The target is acylphosphatase from Lactobacillaceae.

Target sequence: MKPTLELIAFGTVQGVGFRWATKQIADQLGLNGSVTNLADGSVKILAQGDHHKLDQLVQQIKTAPTSAAEVTDVSLRFIKHDEFKGFSVN

Starting nanobody, numbered sequentially: QVQLVESGGGLVQAGGSLRLSCAASGFTVSSVNTHWYRQAPGKEREWVAAINKGSGRTHYADSVKGRFTISRDNAKNTVYLQMNSLKPEDTAVYYCNVFLFGRGGYGNQYWGQGTQVTVSS

Predicted starting complex, target first:
Amino acid sequence: MKPTLELIAFGTVQGVGFRWATKQIADQLGLNGSVTNLADGSVKILAQGDHHKLDQLVQQIKTAPTSAAEVTDVSLRFIKHDEFKGFSVN
Amino acid sequence: QVQLVESGGGLVQAGGSLRLSCAASGFTVSSVNTHWYRQAPGKEREWVAAINKGSGRTHYADSVKGRFTISRDNAKNTVYLQMNSLKPEDTAVYYCNVFLFGRGGYGNQYWGQGTQVTVSS
Repeated sequence: MKPTLELIAFGTVQGVGFRWATKQIADQLGLNGSVTNLADGSVKILAQGDHHKLDQLVQQIKTAPTSAAEVTDVSLRFIKHDEFKGFSVN
Repeated sequence: QVQLVESGGGLVQAGGSLRLSCAASGFTVSSVNTHWYRQAPGKEREWVAAINKGSGRTHYADSVKGRFTISRDNAKNTVYLQMNSLKPEDTAVYYCNVFLFGRGGYGNQYWGQGTQVTVSS
């Protein structure tokens, strides 16, 4: 089990290229984890890696990484999760 | 060839103003989100402000909101950070940052070299 950042993004975040952009950012930052659409219309990101890189991911997400997306709020917490290999879109 | 060059830093007294520039080459600055970060001596790099591609929507850290303004001049391919009411705690090297998303899903992160801002009391 590893410390894992859970980021839930709210707003116009599904169907707007958000998960794809998240994977591109995470891969460039060297972060492992996943990004998943949730049934309530939000997006959940689980990320593992260097805390400076995690902060960069958070700022990229909060400022909406695609032109069609709008992030109105984020929820952040650390949870325990099995180690991820790479960063996947679910 | 992608490059970001910051300029406009310097020494200024508390309460003063500076305008930082981030001149971009090798890509169109309005086609990406642009972020400003800063790093004070002995501290971790912290996020300051961002301007969205296309729309130009702006975002600010709480510590600078109301004092700093990010803007973009597409004709000059340049992003600016207007810093007003400067405080000694604003002393840092300021960097601009972009992510470029390439064809085939590969992206690259780019930073400028930084420009030093020193605010004296």

All structures and binding outcomes here come from computed models of the complex, not from measurement.

Q: The first design changes binder Asn33 to Trp, His35 to Thr, Lys53 to Thr and Arg57 to Gln. On the target, the old residues respectively hydrogen-bond to the Ala64 backbone, contact Gln60 and Thr63, rest against Thr66 and Ser67, and form a salt bridge with Glu70. Where does it land relative to its parent, the best design so far?

A: Far below it in predicted binding, so the parent stays. No reliable complex emerges, and the blame cannot be assigned to any one substitution.

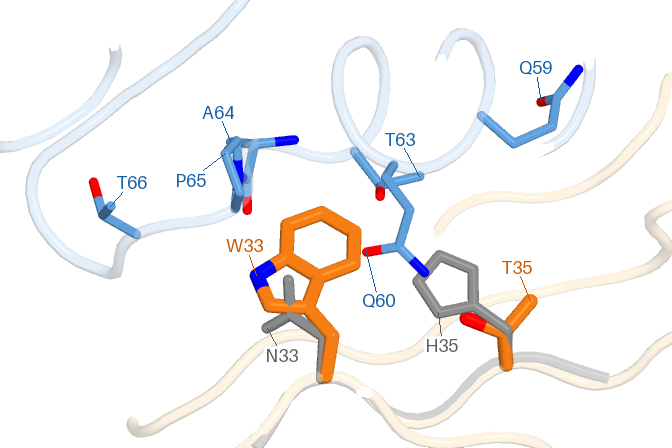
Asn33 to Trp and His35 to Thr are overlaid on the parent's pose, with old side chains gray, new ones orange and target residues, including Gln60, Thr63 and Ala64, blue. These views use one predicted model apiece and draw its polar contacts as dashes; the text goes by what most predictions agree on, which may be fewer bonds.

Q: Binder Lys53 in CDR2 lies against target Thr66 and Ser67. Does Lys53 to Glu make a better or a worse binder?

A: A better one, by prediction, and this design becomes the parent. Glu53 keeps contact with target Ser67 and hydrogen-bonds to its backbone, probably because a carboxylate can accept a bond from a backbone amide, which lysine cannot. Elsewhere, the binder's Gly107 backbone gains a hydrogen bond to target Gln28.

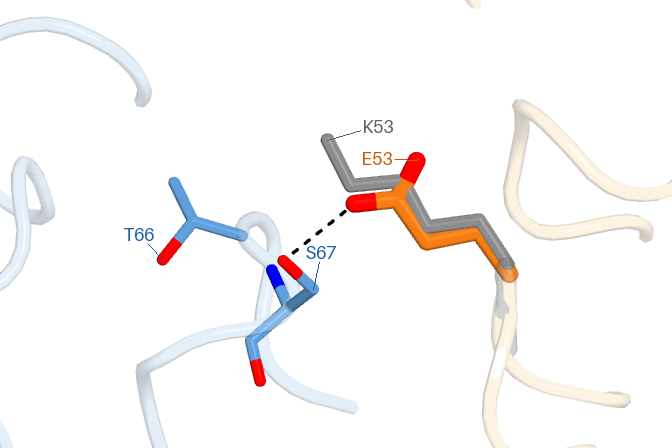
Lys53 to Glu is shown beside target Thr66 and Ser67.

Q: Binder Phe101 in CDR3 sits against the target helix at Ala21, Gln24 and Ile25. Does Phe101 to Leu weaken binding?

A: No, predicted binding is stronger, and Leu101 is carried forward. It keeps those contacts and also reaches target Trp20. A smaller, flexible hydrophobic side chain may settle into this largely nonpolar patch better than a flat ring.

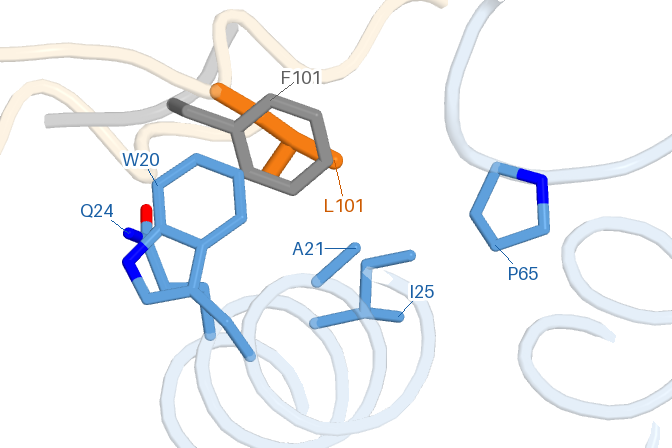
Phe101 to Leu is shown with target Trp20, Ala21, Gln24 and Ile25.

Q: Binder His35 hydrogen-bonds to target Gln60 and, like binder His59, touches target Thr63. Binder Phe99 lies against target Ile25, Gln28, Leu29 and Gln60, while binder Gly102 grazes target Trp20 and Gln24. Is binding lost with His35 to Thr, His59 to Leu, Phe99 to Asn and Gly102 to Trp?

A: Yes, predicted binding declines sharply, and the parent stands. The binder cannot be placed with confidence. Removing several rings may leave the interface poorly filled, though their effects cannot be separated here.

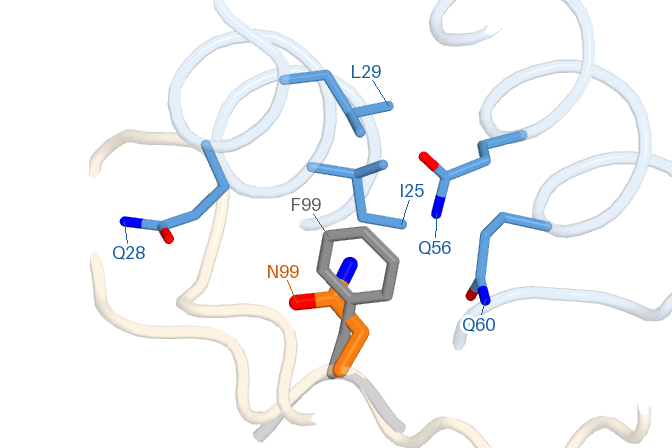
Phe99 to Asn is overlaid on the parent's pose near target Ile25, Gln28, Leu29 and Gln60.

Q: Binder Gly107 in CDR3 only brushes target Gln24 and Gln28. Where does Gly107 to Asn land relative to the parent?

A: On par in predicted binding, so the parent is kept. Asn107 makes only marginal contact with target Gln28, suggesting that the amide has room but little to do.

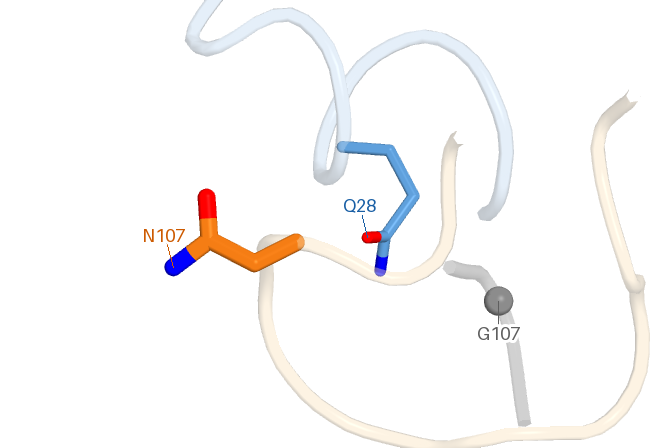
Gly107 to Asn is shown near target Gln28, with the parent overlaid on the new pose.

Q: Binder Arg57 in CDR2 forms a salt bridge with target Glu70. Does Arg57 to Phe give a better or a worse binder?

A: A much worse one, by prediction, and it is set aside. No dependable pose is found. A rigid, nonpolar ring may be a poor replacement for a flexible, positive side chain beside the target's carboxylate.

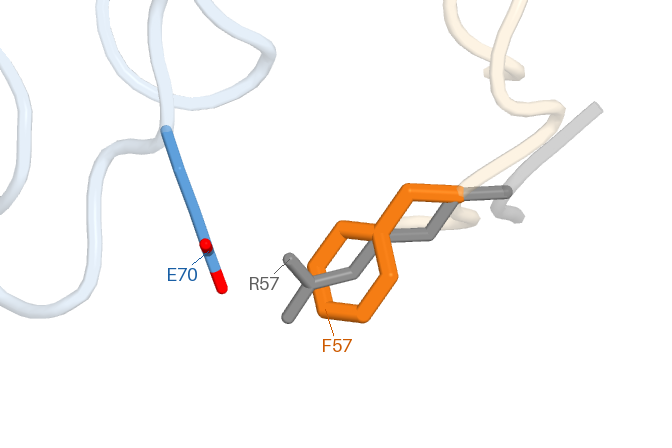
Arg57 to Phe is shown beside target Glu70.

Q: Binder His59 touches target Thr63. Binder Phe99 and Leu101 flank target Ile25, and binder Gly102 skims target Trp20 and Gln24. Do His59 to Thr, Phe99 to Val, Leu101 to Phe and Gly102 to Pro weaken binding?

A: Yes, modelled binding is far weaker, and none is kept. The pose is too uncertain to read. Valine may underfill the space left by Phe99 and proline may distort CDR3, but neither is tested alone.

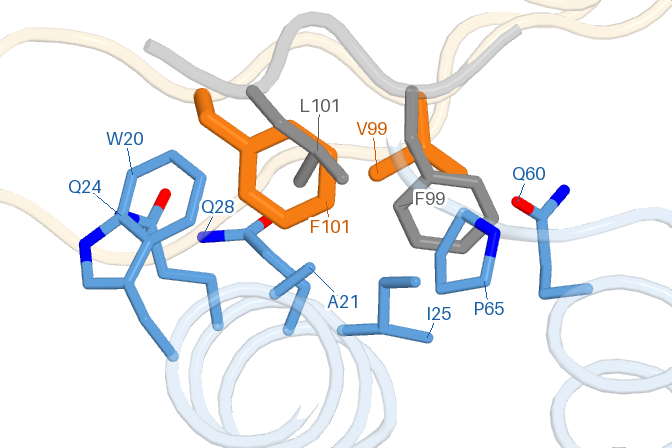
Leu101 to Phe and Phe99 to Val are overlaid on the parent's pose near target Trp20, Ile25, Gln28 and Gln60.

Q: Binder Asn52 hydrogen-bonds to the target's Thr63 backbone, binder Phe99 spans target Ile25, Gln28, Leu29 and Gln60, and binder Gly102 and Gly107 both graze target Gln24. Is binding lost with Asn52 to Tyr, Phe99 to Tyr, Gly102 to Glu and Gly107 to Asn?

A: Yes, predicted binding falls steeply, leaving the parent in place. No credible complex is obtained. Asn107 is neutral alone, so suspicion falls on the other substitutions.

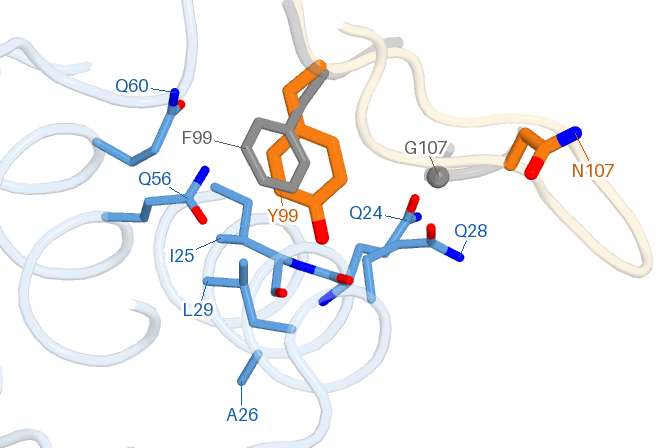
Phe99 to Tyr and Gly107 to Asn are overlaid on the parent's pose near target Ile25, Gln28, Leu29 and Gln60.

Q: Binder His59 in CDR2 rests against target Thr63. Where does His59 to Val land relative to the parent?

A: Far below it, by prediction, so His59 stays. The binder no longer has a well-defined placement. Short, branched valine probably cannot reproduce the reach or the flat, polar face that histidine offers the threonine.

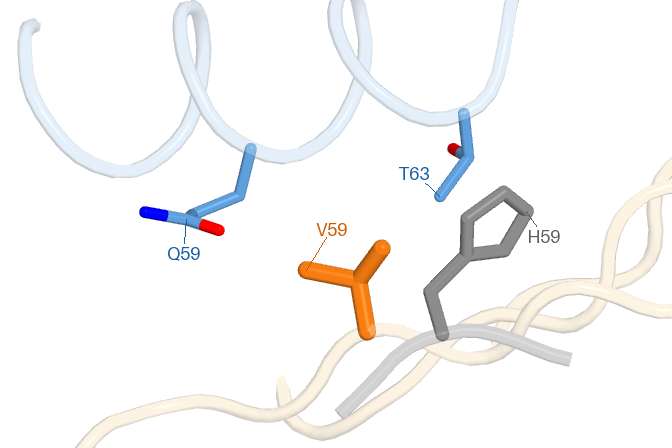
His59 to Val is shown with target Gln59 and Thr63.

Q: Binder Gln109 in CDR3 hydrogen-bonds to target Gln56 through its side chain and to target Gln28 through its backbone. Does Gln109 to Ser make a better or a worse binder?

A: A far worse one in the models, and Gln109 is retained. Ser109 loses both bonds and only brushes target Gln28. Although polar, serine is probably too short to reach target Gln56.

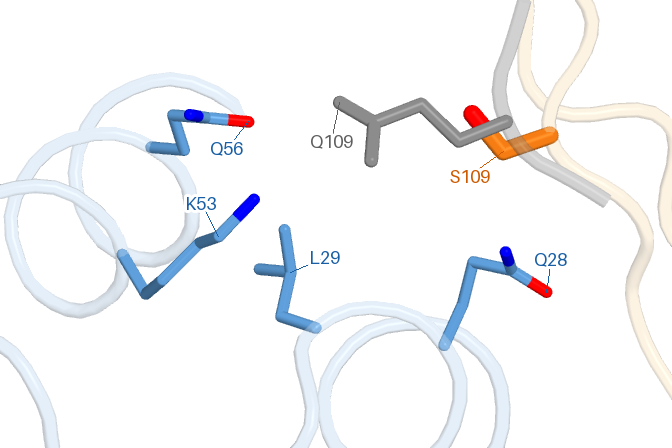
Gln109 to Ser is shown with target Gln28, Leu29 and Gln56.

Q: Binder Asn33 and Asn52 hydrogen-bond to the target backbone at Ala64 and Thr63, respectively. Binder Leu101 covers the patch around target Trp20, which binder Gly102 skims. Do Asn33 to Asp, Asn52 to Lys, Leu101 to Ile and Gly102 to Tyr weaken binding?

A: Yes, binding is expected to be far weaker, and the design is dropped. It yields no trustworthy pose. Replacing neutral amides with charges may disrupt the backbone bonds, though the CDR3 substitutions could also contribute.

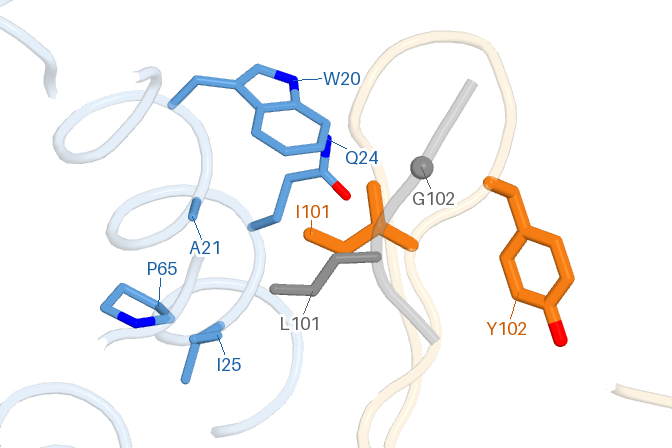
Leu101 to Ile and Gly102 to Tyr are overlaid on the parent's pose near target Trp20, Ala21, Gln24 and Ile25.

Q: Binder Arg57 pairs with target Glu70, and binder Leu101 contacts target Trp20, Ala21, Gln24 and Ile25. Binder Gly102 and Gly107 lightly touch the same helix. Is binding lost with Arg57 to Lys, Leu101 to Ser, Gly102 to Asn and Gly107 to Asp?

A: Yes, computed binding drops sharply, and the parent remains. The complex is not reliably modelled. Losing leucine's hydrophobic contact is a plausible cause, but this design does not isolate it.

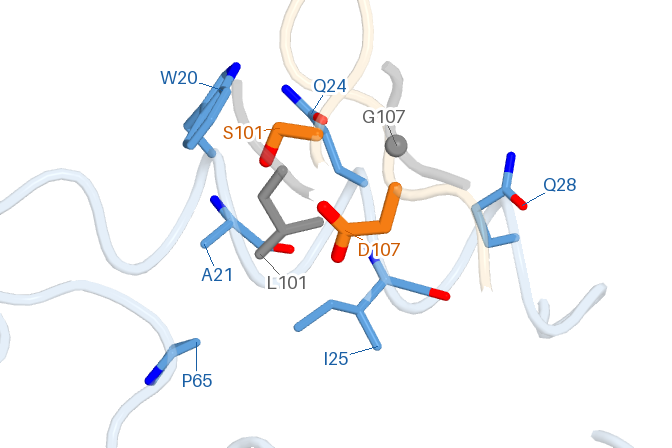
Leu101 to Ser and Gly107 to Asp are overlaid on the parent's pose near target Trp20, Gln24, Ile25 and Gln28.

Q: Binder Gly102 in CDR3 makes glancing contact with target Trp20 and Gln24. Where does Gly102 to Met land relative to the parent?

A: About level in predicted binding, and it is not adopted. Met102 touches the same residues just as lightly, so its extra bulk probably lies outside the interface.

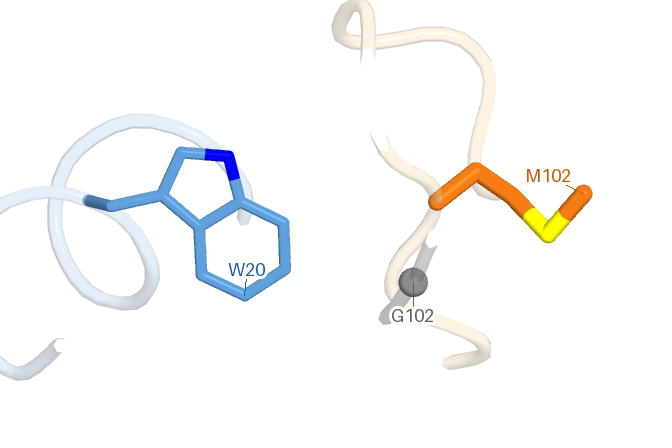
Gly102 to Met is shown beside target Trp20.

Q: Binder Asn33 in CDR1 hydrogen-bonds to the backbone of Ala64 in a target loop. Does Asn33 to Ser give a better or a worse binder?

A: A much worse one, by prediction, so Asn33 stays. No convincing pose remains. A backbone partner has little freedom to move, and serine's hydroxyl may fall short where asparagine's amide reaches.

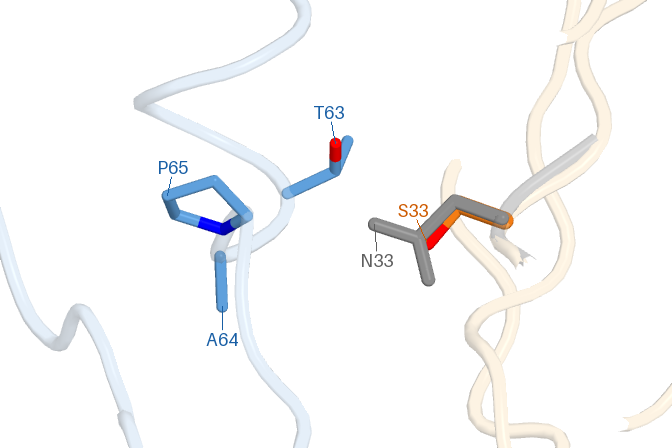
Asn33 to Ser is overlaid on the parent's pose near target Thr63, Ala64 and Pro65.

Q: Binder Arg57 forms its salt bridge with target Glu70. In the binder's CDR3, Gly105 has no steady partner, while Gly107 and Asn108 graze target Gln28. Do Arg57 to Lys, Gly105 to Asn, Gly107 to Asn and Asn108 to Thr weaken binding?

A: No, predicted binding is stronger, and all four pass into the new parent. Thr108 hydrogen-bonds to target Gln28 through both backbone and side chain, while binder Asn107 only brushes it. Binder Lys57 and Asn105 make no steady contact, so the salt bridge is gone, as is a hydrogen bond from binder Glu44 to target His51. The new bonds may outweigh these losses, although Thr108 is not tested alone.

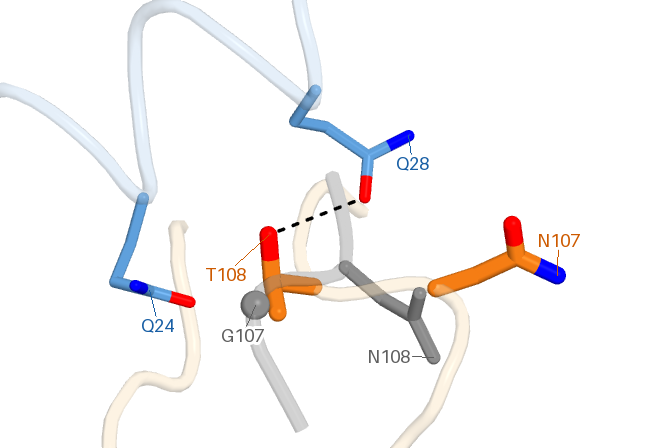
Asn108 to Thr and Gly107 to Asn are shown with target Gln24 and Gln28.

Q: Binder Gln109 now lies against target Gln28 and hydrogen-bonds to target Gln56. Is binding lost with Gln109 to Gly?

A: Yes, modelled binding declines greatly, and the parent is kept. Gly109 has no stable target contact. Binder Glu44 regains its bond to target His51, but binder Glu53 loses one to target Ser67. As with serine, the likely problem is the loss of glutamine's long polar reach.

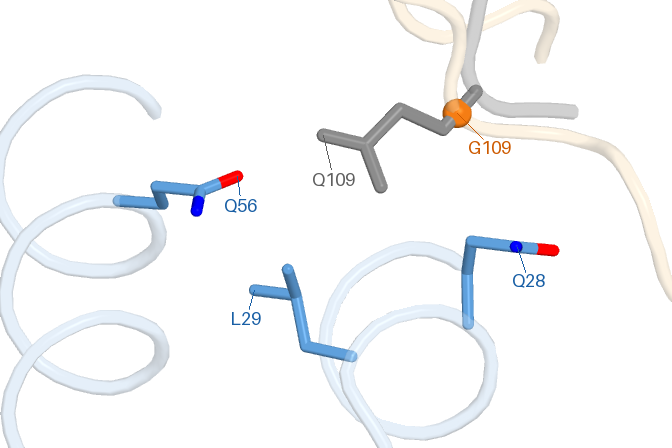
Gln109 to Gly is shown with target Gln28, Leu29 and Gln56.

Q: Binder Asn52 in CDR2 hydrogen-bonds to the target's Thr63 backbone. Where does Asn52 to Tyr alone land relative to the parent?

A: Far below it in predicted binding, so Asn52 remains. The binder's placement becomes uncertain. A bulky ring probably cannot fit where the compact amide approaches the target backbone.

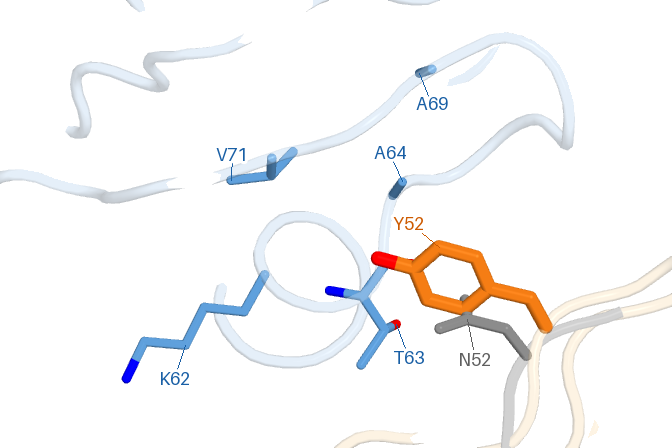
Asn52 to Tyr is shown with target Lys62, Thr63 and Ala64.

Q: Binder Asn52 and Glu53 hydrogen-bond to target Thr63 and Ser67, respectively. Binder Lys57 has no steady partner, and binder Leu101 contacts target Trp20, Ala21 and Ile25. Do Asn52 to Tyr, Glu53 to Lys, Lys57 to Arg and Leu101 to Phe make a better or a worse binder?

A: A far worse one, by prediction, and the parent stands. No reliable pose emerges. Tyr52 is damaging alone and could explain this, and restoring three starting residues does not rescue it.

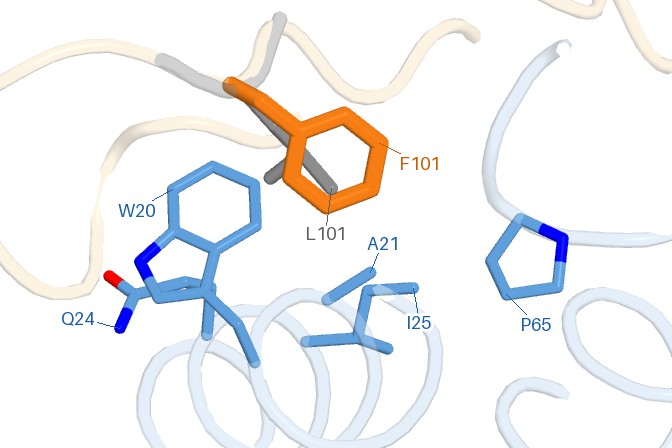
Leu101 to Phe is overlaid on the parent's pose near target Trp20, Ala21, Gln24 and Ile25.

The best design overall carries Lys53 to Glu, Arg57 to Lys, Phe101 to Leu, Gly105 to Asn, Gly107 to Asn and Asn108 to Thr. It is predicted to bind far better than the starting nanobody, with a confidently modelled interface.

Final sequence: QVQLVESGGGLVQAGGSLRLSCAASGFTVSSVNTHWYRQAPGKEREWVAAINEGSGKTHYADSVKGRFTISRDNAKNTVYLQMNSLKPEDTAVYYCNVFLLGRGNYNTQYWGQGTQVTVSS

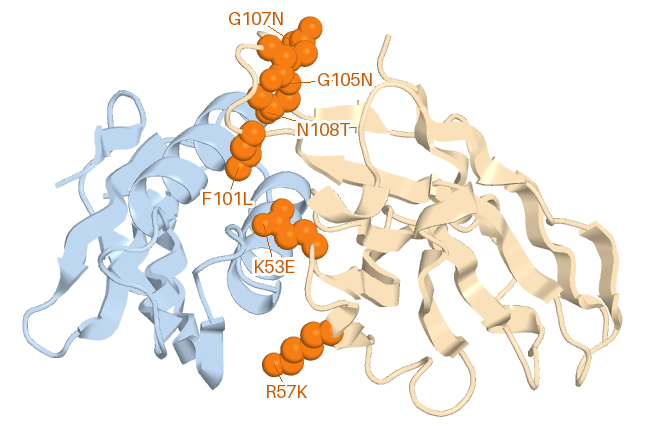
The final complex shows the target in pale blue, the binder in pale orange and side chains that differ from the start as orange spheres.

Along the target helix from Trp20 to Leu29, the predictions favor hydrophobic contact bordered by hydrogen bonds. On the binder, that means leucine over phenylalanine at 101, and a glutamine at 109 that reaches across to target Gln56. Binder Phe99 and Thr108, which bonds to target Gln28, also appear useful, though neither is tested alone.

Around target Thr63 and the following loop, they favor precisely sized polar side chains on the binder: Asn33 and Asn52 for backbone bonds, His59 for packing, and Glu53 to engage target Ser67. Binder His35, Tyr37 and Trp47 complete the modelled interface at target Gln60, Gln56 and Gln59, respectively.

The predictions argue against shortening binder positions 33, 59 or 109, and against aromatic rings at 52 or 57, although the salt bridge from 57 is dispensable in the final design. Adding a side chain at binder position 102 or 107 alone brings no predicted gain in the cases tried.